The starting design was a 79-residue minibinder that rested two helices and their connecting loop against a GST N-terminal domain-containing protein from Thermoleophilia. All structures and binding effects described here came from calculation rather than experiment.

Target sequence: MIQVFQAEWCPFSAQVRERLNELDLPFVALPVPVAREERTVMEERTGTRAIPAVILEDGTVLAGDASEIIAQLDERFPEPPGAEQHREALAEHPLGRIIG

Starting binder sequence: GPPTIVRLEHDGVILTAVVSDEGVDAELIDAKGKTRRLRIPARETHLLPRKLYAAFAKFASSNLMDDFVSRVHKAVKAR

Computed backbone of the complex, before any changes:
């Protein structure tokens, strides 16, 4: 299963999670401490303390700014038939803002 | 004790916070020189990541915001 180091209060984390939903890719959301220096488990697994970061099922780490991570997801995974429905639902109900 | 100053600059964007016993006074200056400010009273510093991201994330990269939030949080906790 895809693993995402992320935080609920981070809108860049939300962007990565939204793209994974659009791509129909299940994932585990792994919380991190607010302080980067406390993110030792994340650093051991990804080589970075910067959120968001993604570990694919084959162990590949996607890191960088959220837009760069999304571009790497797009390179690897074709859009499924339901991707447009997810975008339409998000546009009508911007839930990430409410949930945090 | 004296206030702690956090300052980061990347790609023409400057983020600054003055952390004191009264709270956090934060500022972003974008690449065009426009200033945005946020004051977080001491009683609200448990909301610090949400408030900083809400005010500034549209004007900064994800890495710059994550770094800034982390450093301001550390400064708050050190008091």
């Amino acid at each position: 299963m895809i693993q995402v180091f992320q935080a609920e209060w981070c809108p860049f984390s939300a962007q990565v999670r939204e793209r994974l939903n659009e791509l129909d890719l299940p994932f585990v959301a792994l919380p991190v401490p607010v302080a980067r220096e406390e993110r030792t488990v994340m650093e051991e697994r990804t080589g970075t303390r910067a959120i968001p970061a993604v570990i694919l099922e084959d162990g590949t780490v996607l890191a960088g700014d959220a837009s760069e991570i999304i571009a790497q997801l797009d390179e690897r995974f074709p859009e499924p038939p339901g991707a447009e429905q997810h975008r339409e639902a998000l546009a009508e109900h911007p839930l990430g803002r409410i949930i945090g | 004790g004296p206030p702690t100053i956090v300052r980061l600059e990347h790609d023409g964007v400057i983020l600054t916070a003055v952390v004191s016993d009264e709270g956090v006074d934060a500022e972003l200056i974008d690449a065009k020189g426009k200033t945005r400010r946020l004051r977080i009273p001491a009683r609200e510093t448990h909301l610090l990541p949400r408030k900083l991201y809400a005010a500034f994330a549209k004007f900064a990269s994800s890495n710059l915001m994550d770094d800034f939030v982390s450093r301001v949080h550390k400064a708050v906790k050190a008091r």

On binder helix 1, P49 lay against target W9 and V34, and Y53 covered target W9 through F12. Binder A57 in the loop, with S62 and M65 on helix 2, surrounded target F12. Binder N63, D66 and S70 converged on target R36, with D66 forming salt bridges to both target R36 and R39. Farther along, binder H73 met target V34 and A35, and binder K74 paired with target E37.

Design 1, R50Y/Y53H, improved predicted binding. Binder R50 had only grazed target W9, whereas tyrosine settled against it, plausibly because a flat ring suits the indole. The smaller H53 gave up target C10, kept W9, P11 and F12, and hydrogen-bonded to the W9 backbone. Elsewhere, binder S62 gained a backbone hydrogen bond to target D65, and binder P49 lost target V34. Both mutations were carried forward.

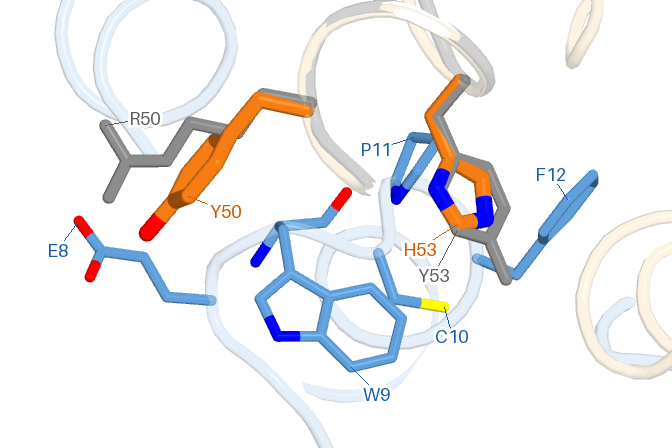
R50Y and Y53H beside target W9, P11 and F12, with old side chains gray, new ones orange and target residues blue. Dashes in these pictures mark polar contacts in a single prediction; the text goes by what most predictions agree on, which may be fewer bonds.

Design 2, A57V/D66Y, was strongly disfavored by the calculation relative to design 1. No reliable complex emerged, so the new contacts were unknown. Tyrosine could not supply the charge that binder D66 had offered target R36 and R39, and branched valine may have crowded target F12.

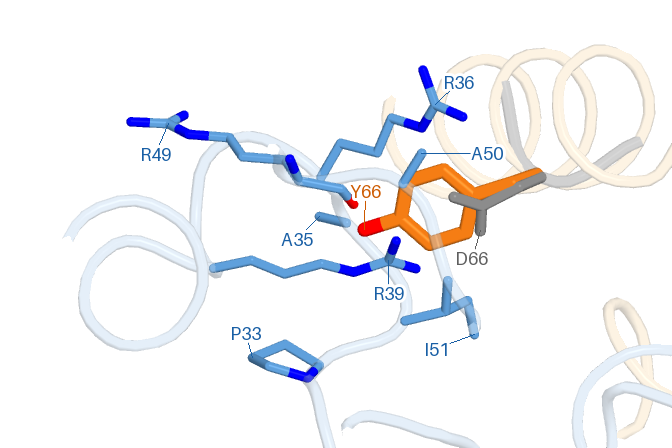
D66Y near target R36, R39 and I51, overlaid on the earlier design's pose.

Design 3, Y50V/S70N, greatly reduced predicted binding, and the binder's placement became uncertain. Valine removed the ring lying on target W9. Asparagine, though polar, may have been too long to reproduce the hydrogen bond from binder S70 to the target R36 backbone. Either could have been responsible.

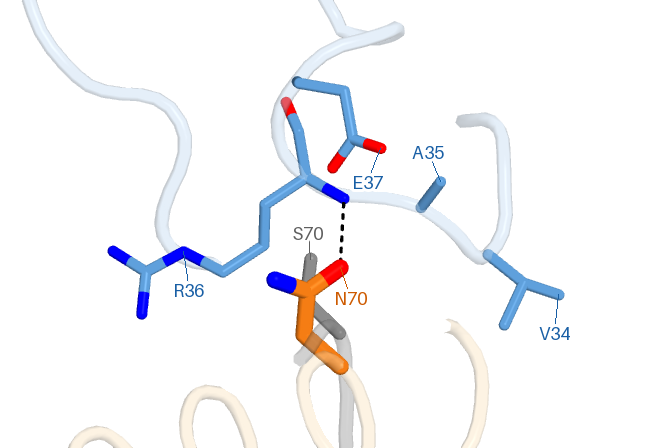
S70N beside target A35, R36 and E37.

Design 4, A60F/D66Q/K74Q, was far inferior by the score and had no dependable binding mode. The neutral glutamines removed the charges that had paired with target R36, R39 and E37, while phenylalanine added bulk where binder A60 had just brushed target F12.

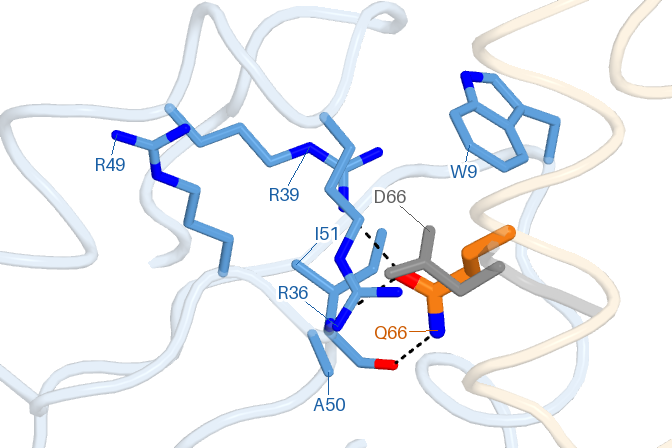
D66Q among target R36, R39 and I51.

Design 5, A57F/S70R, was predicted to destabilize the complex severely. Both mutations enlarged small side chains that had sat directly against the target, at F12 and R36 respectively. Crowding was plausible, as was repulsion between the arginines, but the placement was too uncertain to tell.

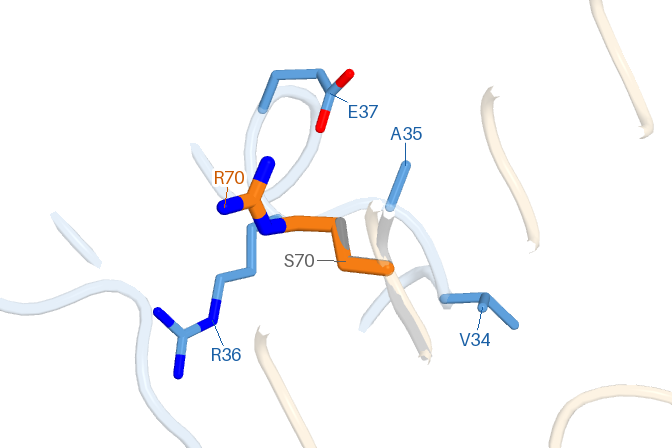
S70R near target R36 and E37, superimposed on the earlier design's pose.

Design 6, H53Y/H73Y/K74A, reduced predicted binding. Binder Y53 regained target C10 but lost the hydrogen bond to the target W9 backbone. Binder Y73 covered target V34 and A35 as histidine had, and A74 gave up the salt bridge to target E37. Binder Y50 also reached target E8. The added packing apparently did not compensate, though no mutation could be blamed individually.

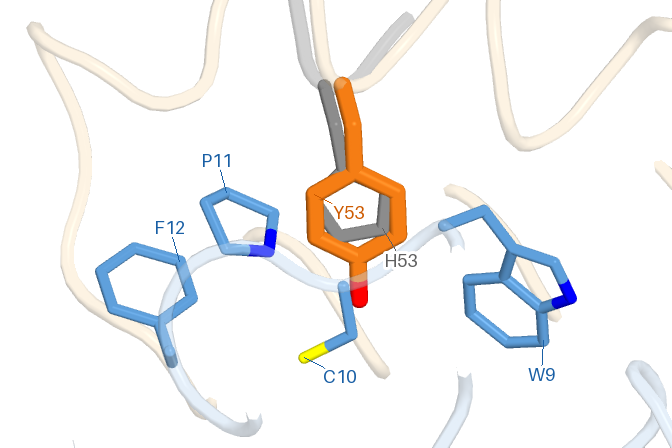
H53Y against target W9, C10, P11 and F12.

Design 7, A60E/D66Q, was heavily disfavored by the calculation and found no convincing position on the target. Glutamine could still form hydrogen bonds, but not the salt bridges from binder D66 to target R36 and R39. Glutamate at position 60 introduced a charge near the nonpolar target F12, another possible cost.

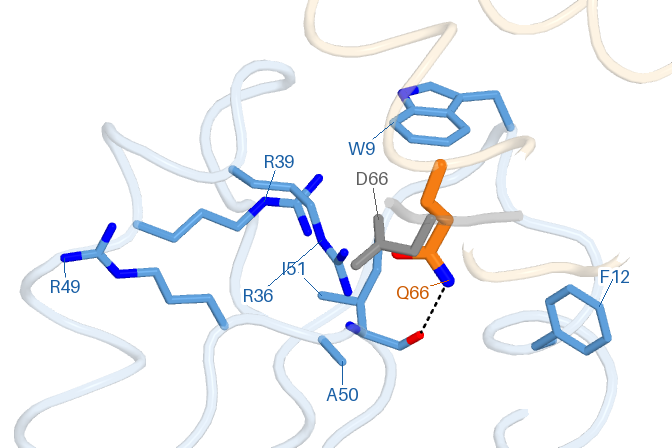
D66Q with target R36, R39 and I51.

Design 8, P49A/A60L/D67E, sharply reduced predicted binding and left the complex poorly defined. Alanine removed the proline ring that had touched target W9, leucine enlarged the loop near target F12, and glutamate lengthened a side chain resting on target R36. Their effects could not be separated.

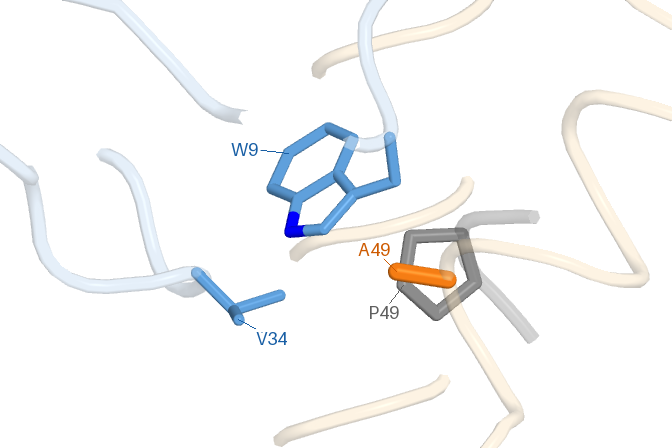
P49A near target W9 and V34.

Design 9, Y50S alone, was much inferior by the score. Serine scarcely reached target W9, and binder H53 lost its hydrogen bond to that residue's backbone. This suggested that tyrosine both covered the tryptophan and helped hold the neighboring histidine in position.

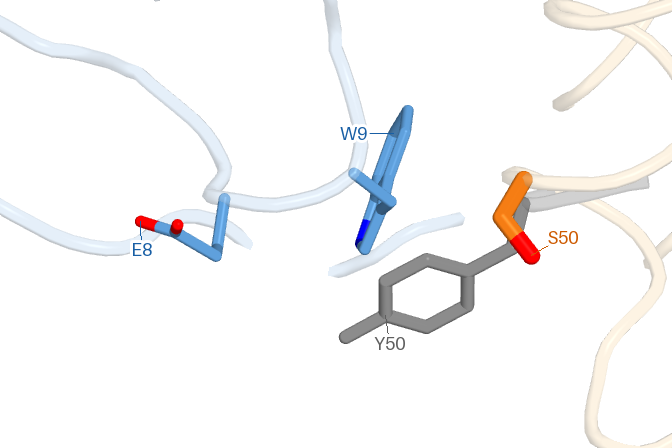
Y50S beside target E8 and W9.

Design 10, Y50M, reduced predicted binding, though less severely than serine. Methionine also made only glancing contact with target W9, and the binder H53 hydrogen bond again disappeared, although binder V69 now touched the tryptophan. A flexible hydrophobic chain seemed an incomplete substitute for a ring.

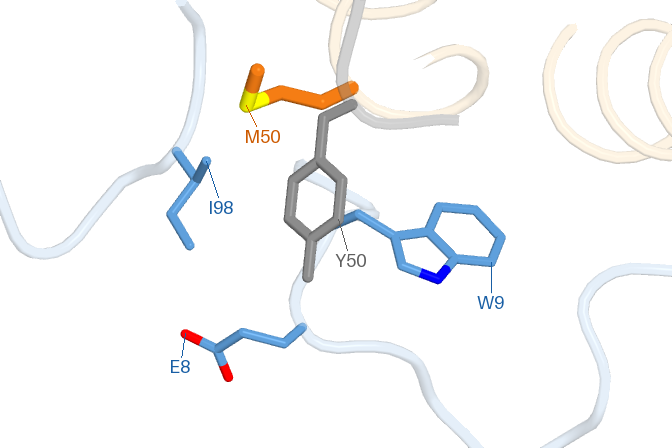
Y50M with target E8, W9 and I98.

Design 11, D66F/S70G/K74H, was predicted to destabilize the complex greatly, and no trustworthy arrangement resulted. Phenylalanine could neither pair with target R36 and R39 nor keep the hydrogen bond from binder D66 to the target I51 backbone. Glycine removed the serine hydroxyl and may have loosened helix 2, while histidine replaced the lysine facing target E37.

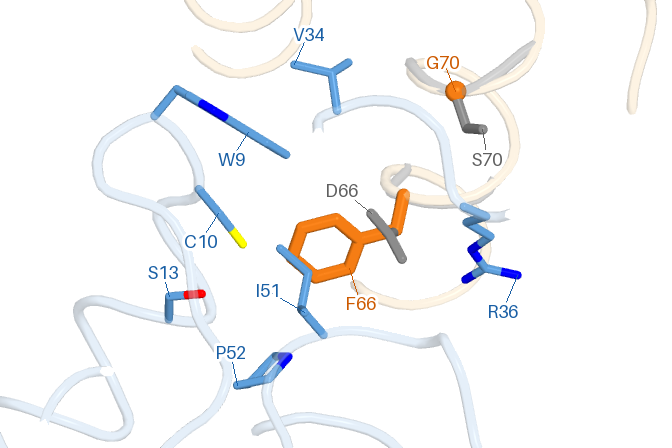
D66F and S70G near target V34, R36 and I51, placed on the earlier design's pose.

Design 12, S61A, reduced predicted binding by a wide margin. Serine and alanine both only skimmed target F12 and D65, so the contacts did not explain the loss. The hydroxyl may have supported the shape of the binder's loop.

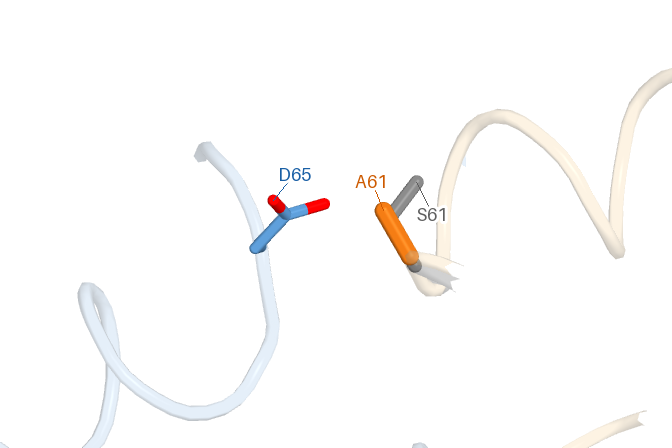
S61A beside target D65.

Design 13, P49L/A60L/M65F, was strongly disfavored by the calculation, with the binder's position unresolved. All three mutations added hydrophobic bulk around target W9 and F12. That surface may have lacked room, or needed the flexibility of binder M65. Design 1 remained the best design so far.

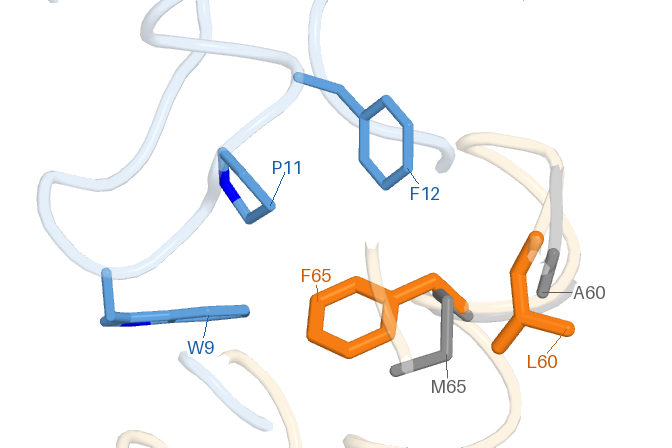
M65F and A60L near target W9, P11 and F12.

Design 14, K58R/V72A/K74V, was superior by the score. Binder positions 58 and 72 made no persistent target contact before or after, and V74 traded the salt bridge with target E37 for faint contact with target A35 and E37. The contacts did not account for the gain, but the salt bridge was evidently dispensable in this combination. All three mutations were kept.

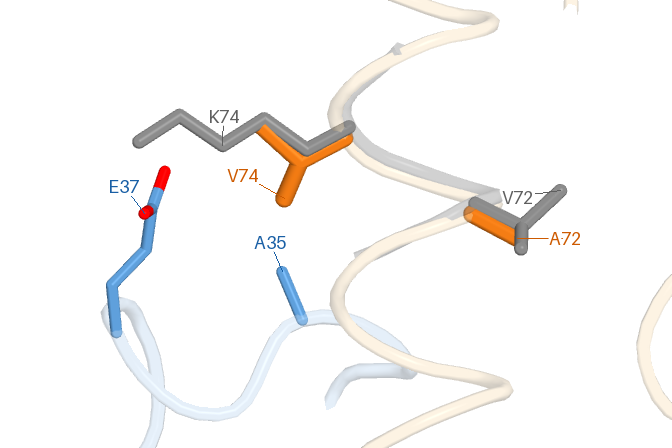
K74V and V72A with target A35 and E37.

Design 15, Y50S/S61E/H73L, greatly reduced predicted binding relative to design 14 and gave no credible docking arrangement. It removed the ring on target W9, already costly on its own, and placed an acid near target D65. Leucine's fit against target V34 and A35 could not be judged.

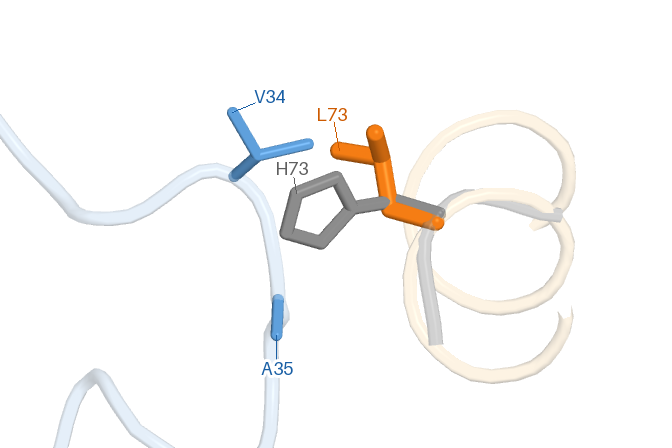
H73L near target V34 and A35, mapped onto the earlier design's pose.

Design 16, I5T, improved predicted binding over design 14 and was retained. Neither isoleucine nor threonine at this position on binder strand 1 stayed in contact with the target. Any benefit was presumably indirect, perhaps through the binder's own fold.

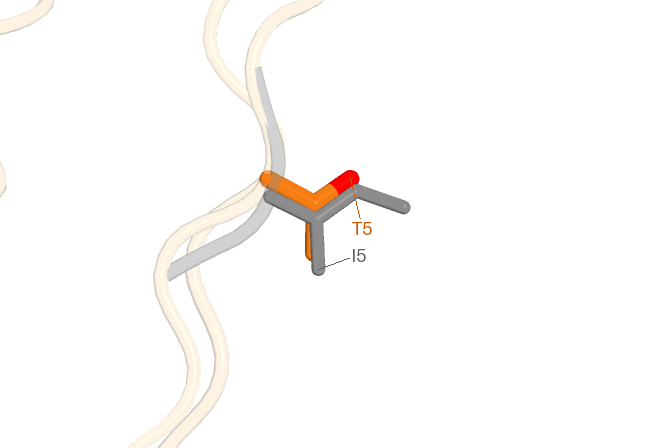
I5T, with no target residue close enough to be drawn.

The overall best was design 16, carrying I5T/R50Y/Y53H/K58R/V72A/K74V. It was far superior to the start by the score, and its interface was predicted with confidence. Binder H53 now rested on target W9 and P11, and the S62 side chain also hydrogen-bonded to target D65.

Final binder sequence: GPPTTVRLEHDGVILTAVVSDEGVDAELIDAKGKTRRLRIPARETHLLPYKLHAAFARFASSNLMDDFVSRAHVAVKAR

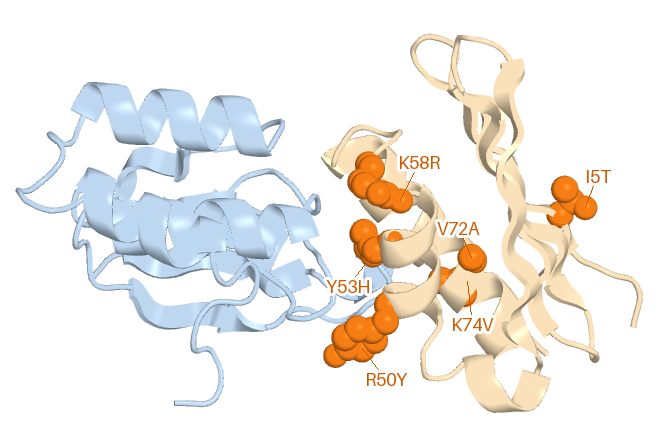
The final complex, with the target pale blue, the binder pale orange and side chains differing from the start as orange spheres.

The predictions favored a binder that covered target W9 with an aromatic ring at position 50, flanked by P49 and a hydrogen-bonding H53. Around target F12 they favored compact A57, A60 and S62 with flexible M65, and serine over alanine at position 61. Target R36 and R39 were best met by acidic D66, with small polar N63 and S70 also bonding to R36, while binder H73 covered target V34 and A35. A salt bridge to target E37 appeared optional. The changes to avoid were losing the ring at binder position 50, neutralizing D66, replacing S61 or S70, and adding bulk near target F12, although only the evidence at positions 50 and 61 came from isolated mutations.